# Reading a minibinder interface on a Pseudomonas Rap1a domain protein

A phenylalanine juts from one helix of the target, with leucines and a histidine following in the next turns. The target is a Rap1a immunity protein domain-containing protein from Pseudomonas, and its partner is a 90-residue minibinder. All structures and effects on binding described here are computed predictions, not laboratory measurements.

Target sequence: MKAWVGAVALMGMLGSGAAMAAGWDGNTLLGECQSAIRLLDNVRKPSDSDYDSGMCLGQVAGVRYMMSDSGDYSACFPEGGISNTQAARIVVKYLKDNPAILHNEGRFLILLAFHNAYPCK

Starting binder: SPIELFFALKKVVRKAKKAIRKGESVSEQNEGVEEVLKLIGNREEADAMKFILQVHIKDVKKDFDLDDPNAKEFLSALKKGLKEVEKALA

In silico complex, binder last:
């Protein structure tokens, strides 16, 4: 099966190279975005930090900017855009609704959240 | 990266949907699915591709009637890709 040479290479790479080095996954993202929402709602907890809130808002904004490229149709955001607060709430809801995928990289999960929230026809 | 894989497969799916709506063959897009799977370089990307394929299988089922032979063929190509990724992750 020559079409599956890539599958053999994939198996070999999976056996030798765990790519978990990034460490910033959906579990971390969820906590950071919950902190960001509390900050924006003016109901901070003592454990909340500006760093965590900034990580959420910065990463979410970055993925939104990347997805706004009209050529890929990965999401179809409302005309005029959405607020940072709304974006963070969409991400948190998606993560809470999908606990089985939280081990995945955080930026990928943000992308999935917006693809799900704003599908293109 | 998982994000790059998402965009790569999204492009193939978009072209397949366009071909299906025109009543055209999806054979190029079927091959495109296989080509994207060859881009997987590590376990993180394979795990992400599993979810990416699941997302697009759902999207195609939602957008098209399974009685359409081109839609059925493309859906089969996506499902075949999913099974191969699942086998690699096992």

Binder helices 1 and 3 meet that phenylalanine, F108, and its neighbours. Each candidate is compared with the baseline, the best design so far.

## Candidate 1: D47A

Binder D47, in helix 3, hydrogen-bonds to target H103. Is D47A expected to enhance or reduce affinity?

Result: Expected to reduce it. The binder has no reliable placement, plausibly because alanine cannot supply that hydrogen bond.

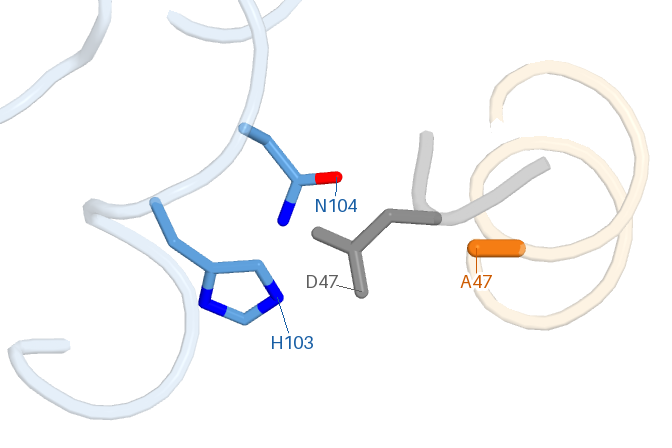
D47A near target H103 and N104, with the old side chain gray, the new one orange and target residues blue. Dashes in these pictures mark polar contacts in a single prediction; some don't hold up in repeat predictions, and the text doesn't count them.

## Candidate 2: K62R and E84Y

Neither K62 in binder helix 3 nor E84 in helix 4 touches the target consistently. Is this pair likely to harm binding?

Result: No, it is predicted to be beneficial, and both mutations enter the baseline. R62 grazes target P119 and C120, while Y84 makes no lasting contact. These contacts explain little, and neither mutation can be credited alone.

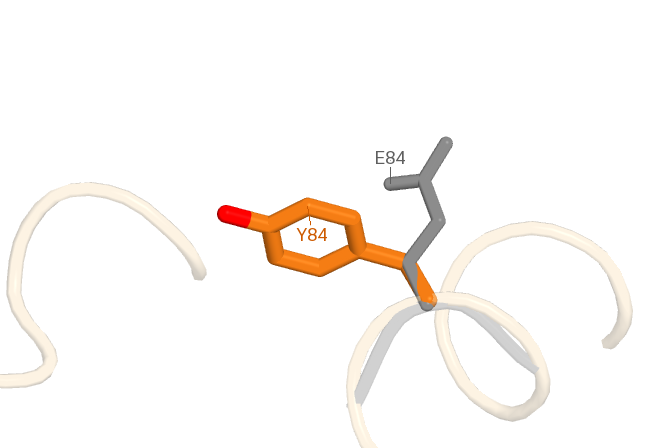
E84Y, with the old binder laid onto the new pose and no target residue close enough to draw.

## Candidate 3: R62V

Binder R62 grazes target P119 and C120. Is R62V a gain, a loss or neutral for predicted binding?

Result: A large loss. No dependable pose emerges, suggesting that arginine's reach or polarity matters more than its light contacts imply.

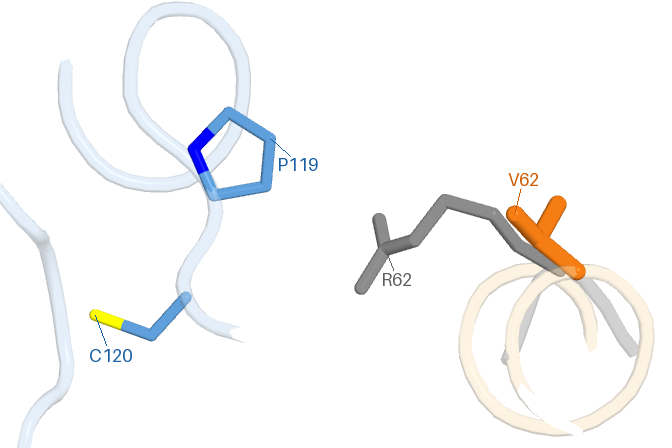
R62V laid onto the earlier pose, beside target P119 and C120.

## Candidate 4: V55N and D59Q

In binder helix 3, V55 brushes target L112 and H115, and D59 hydrogen-bonds to H115. How do these mutations change modelled binding?

Result: They erode it sharply. Both new residues only skim H115, and binder F7 loses its packing against target S70. The missing hydrogen bond may contribute, though the mutations are not separated.

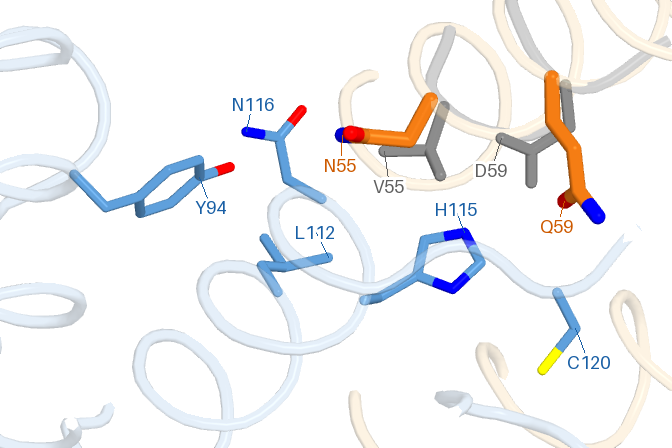
V55N and D59Q near target L112, H115 and N116, with the old binder laid onto the new pose.

## Candidate 5: V55Q and R62M

Binder V55 lightly touches target L112 and H115, as R62 does P119 and C120. Does this pair help or hurt predicted binding?

Result: It hurts. Neither new residue holds a contact. Binder K10 gains a hydrogen bond to the target D72 backbone, and binder F51 meets target L112. However, binder I3, F7 and D59 lose their respective links to M66, S70 and H115, which probably outweighs those gains.

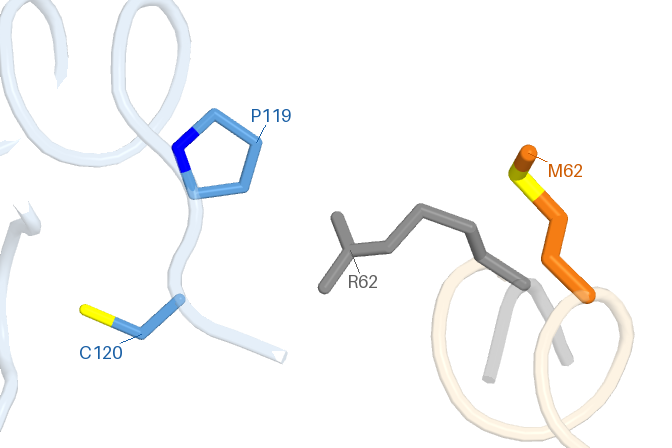
R62M beside target P119 and C120.

## Candidate 6: I3L

I3, in binder helix 1, nestles against target M66, R107 and F108. Is I3L expected to raise or lower affinity?

Result: Expected to lower it greatly, leaving the pose uncertain. Leucine has the same size but branches differently, so this patch seems to select for shape.

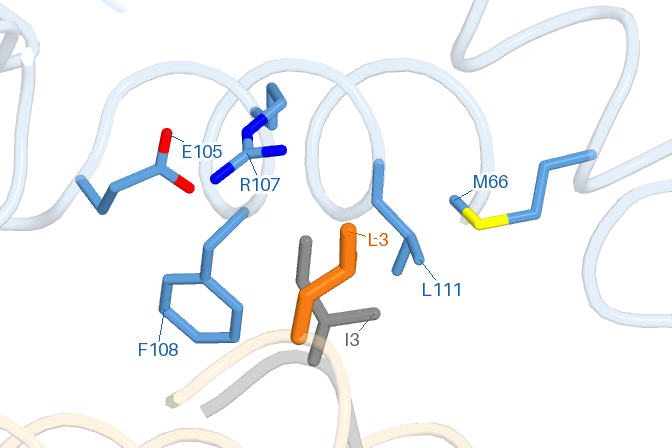
I3L among target M66, R107, F108 and L111.

## Candidate 7: F7N

F7, in binder helix 1, lies against target M66, S70, D72 and L111. Is F7N likely to harm binding?

Result: Yes, severe harm is predicted. The binder finds no convincing position, probably because a small polar amide cannot replace the ring's broad hydrophobic surface.

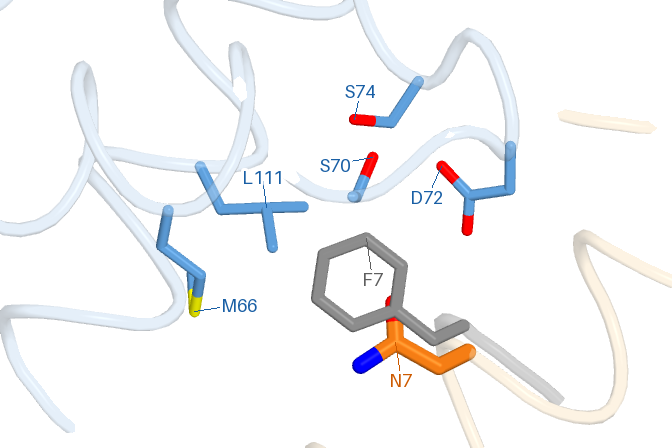
F7N laid onto the earlier pose, near target M66, S70, D72 and L111.

## Candidate 8: I52Y

I52, in binder helix 3, rests on target F108. Does I52Y count as a gain, a loss or neutral for computed binding?

Result: A large loss, with no trustworthy pose. Tyrosine may be too bulky for the space beside F108.

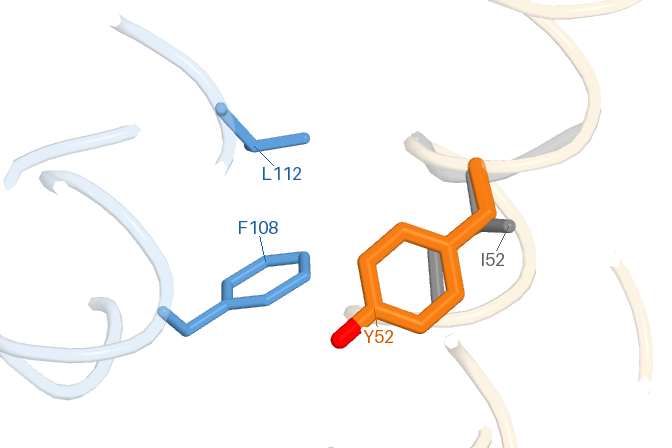
I52Y laid onto the earlier pose, beside target F108 and L112.

## Candidate 9: F6Y

F6, in binder helix 1, contacts target L111, L112 and H115. What does F6Y do to predicted binding?

Result: It erodes it badly. Y6 sits against target S74 and L111 but gives up L112 and H115, although binder V55 now packs against H115. Accommodating the hydroxyl may draw the ring away from its former partners.

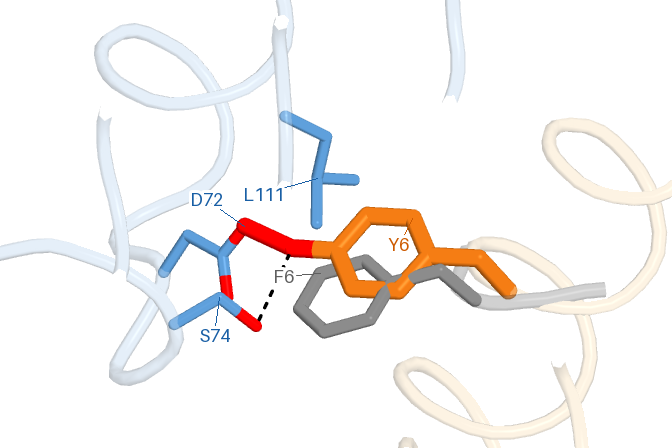
F6Y near target D72, S74 and L111, with the old binder laid onto the new pose.

## Candidate 10: F6W

Binder F6 still spans target L111, L112 and H115. Does F6W help or hurt modelled binding?

Result: It helps, and W6 joins the baseline. The pose shifts, with W6 keeping all three partners while adding packing and a hydrogen bond to target S74. Binder F51 also reaches L112. The indole appears wide enough to cover the hydrophobic patch while offering its NH to the serine.

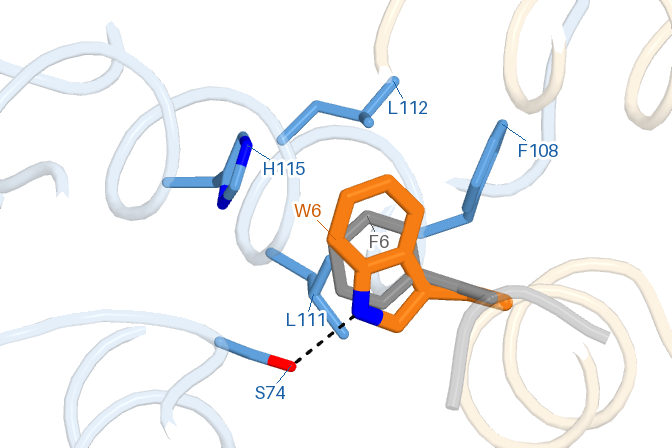
F6W among target S74, L111, L112 and H115.

## Candidate 11: V55T

Binder V55 now just grazes target H115. Is V55T expected to enhance or reduce affinity?

Result: Expected to do neither, so valine stays. T55 brushes target L112 and H115, while binder F51 loses L112. Threonine's valine-like shape may explain the tolerance.

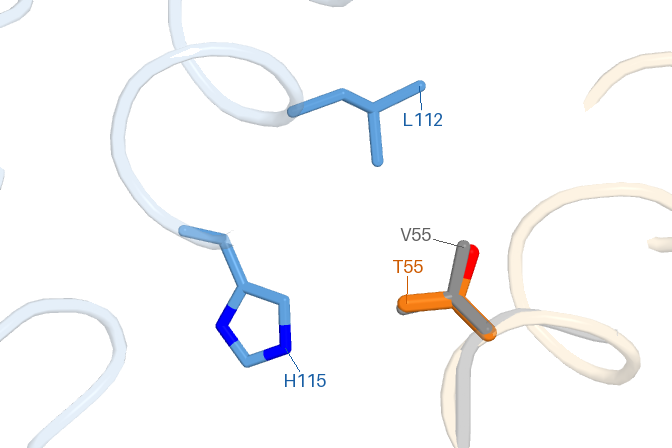
V55T near target L112 and H115, with the old binder laid onto the new pose.

## Candidate 12: F51P

F51, in binder helix 3, leans on target I101 and L112. Is F51P likely to harm binding?

Result: No, a benefit is predicted, and P51 is carried forward. It packs against target I101 and F108, and binder A46 gains contact with target L14. Proline often disrupts helices, but here its compact ring may let the surfaces fit more closely.

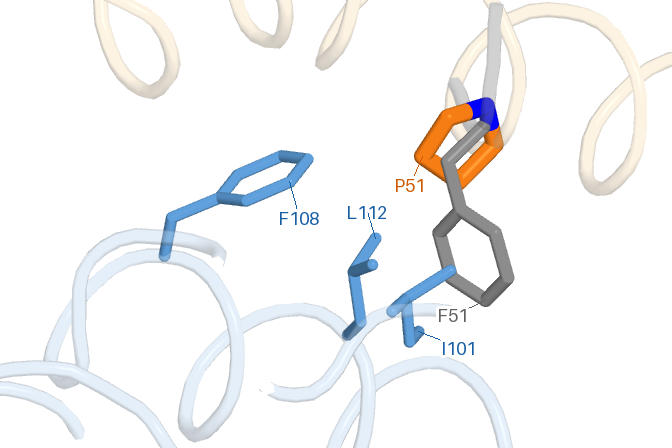
F51P near target I101, F108 and L112, with the old binder laid onto the new pose.

## Candidate 13: K58R

K58, in binder helix 3, skims target N116. Is K58R a gain, a loss or neutral for predicted binding?

Result: Neutral, so lysine stays. R58 hydrogen-bonds to N116, but binder I40 and R43 lose packing against target L10 and L14. Binder Y84 also loses a hydrogen bond it has by now formed to the target A7 backbone. These changes may cancel out.

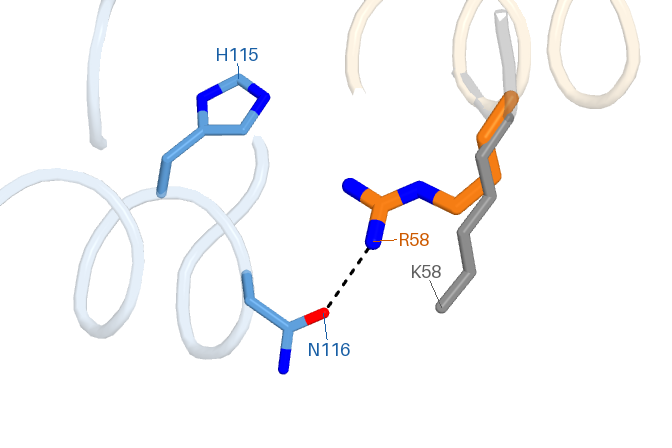
K58R beside target H115 and N116.

## Candidate 14: P2Y and D59T

Binder P2, in helix 1, sits on target F108, while binder D59 hydrogen-bonds to H115. How does this pair change computed binding?

Result: It weakens it greatly, and the pose becomes uncertain. Crowding at F108, removal of the carboxylate facing H115, or both could be responsible.

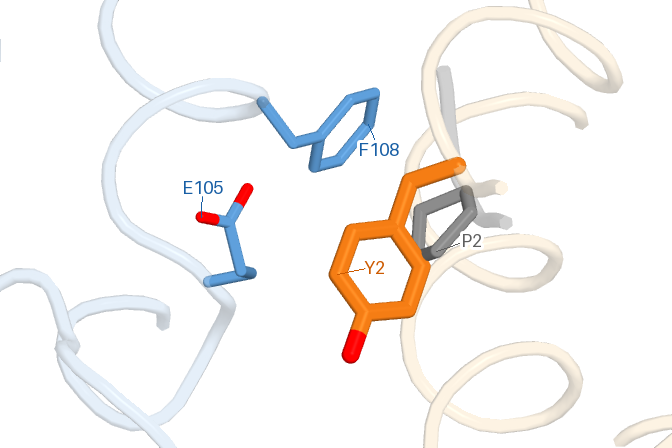
P2Y beside target E105 and F108.

## Candidate 15: W6T and E34Q

Binder W6 engages target S74, L111, L112 and H115, while E34, in binder helix 2, brushes target K2. Does this pair help or hurt predicted binding?

Result: It hurts greatly, leaving no reliable placement. Losing the indole is the likelier cause, although E34Q is not tested alone.

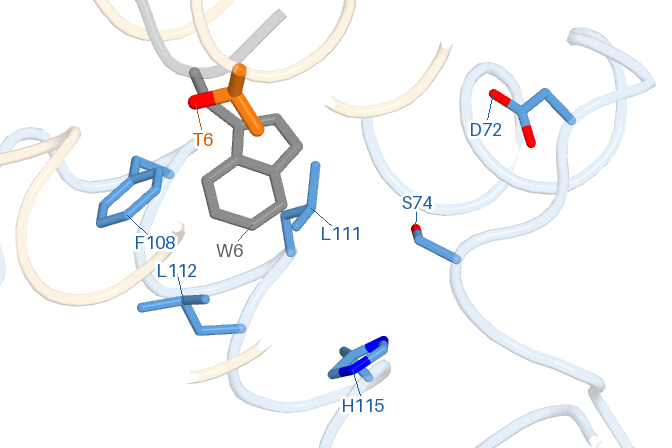
W6T among target S74, L111, L112 and H115.

## Candidate 16: Y84L

Binder Y84 now lies against target G6, A7 and L10, hydrogen-bonding to the backbone of the first two. Is Y84L expected to raise or lower affinity?

Result: Expected to do neither, and tyrosine stays. L84 merely grazes target W4, suggesting that the tyrosine's contacts add little.

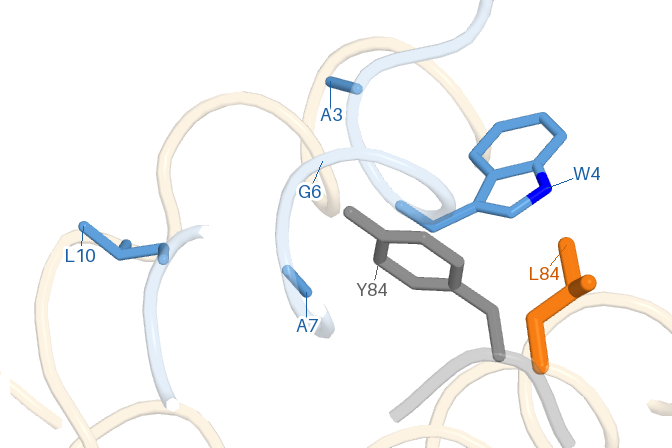
Y84L near target W4, G6, A7 and L10.

## Candidate 17: R21K

R21, in binder helix 1, hydrogen-bonds to the backbone of target K121. Is R21K likely to harm binding?

Result: No, it is predicted to be neutral, and arginine stays. K21 holds no contact, binder R14 loses target Y73, and binder Y84 loses its bond and packing with target G6. These interactions appear dispensable.

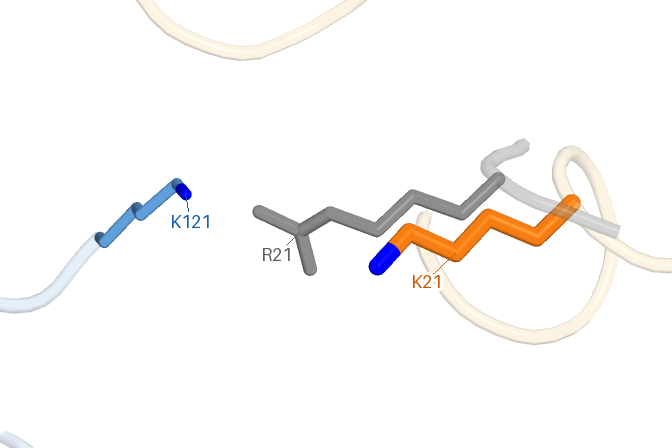
R21K beside target K121.

## What does this target want from a binder?

The best design is candidate 12, which carries F6W, F51P, K62R and E84Y. It is predicted to bind far better than the start, with a confidently modelled interface.

Final binder: SPIELWFALKKVVRKAKKAIRKGESVSEQNEGVEEVLKLIGNREEADAMKPILQVHIKDVKRDFDLDDPNAKEFLSALKKGLKYVEKALA

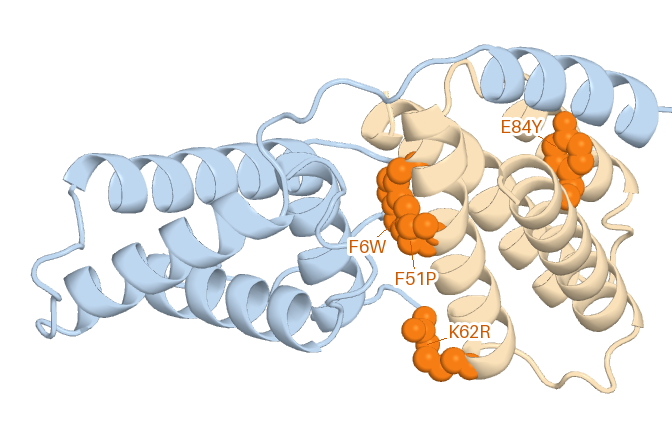
The final complex, with the target pale blue, the binder pale orange and side chains that differ from the start as orange spheres.

The predictions favor a closely fitted hydrophobic face over target M66, F108, L111 and L112. On binder helix 1, that means isoleucine at 3, phenylalanine at 7 and tryptophan at 6, which also bonds to target S74. On helix 3, they favor compact P51 and I52 against F108, flanked by aspartates at 47 and 59 that bond to target H103 and H115. The evidence for D59 comes only from paired mutations. Arginine is favored at binder position 62, though its final placement near the like charge of target K121 does not explain why.

Binder positions 21, 55, 58 and 84 each tolerate at least one substitution, and an extra hydrogen bond need not improve predicted binding. The changes to avoid are altered branching at 3, tyrosine at 6 or 52, small polar replacements for the helix 1 aromatics, and short nonpolar side chains at 47 or 62.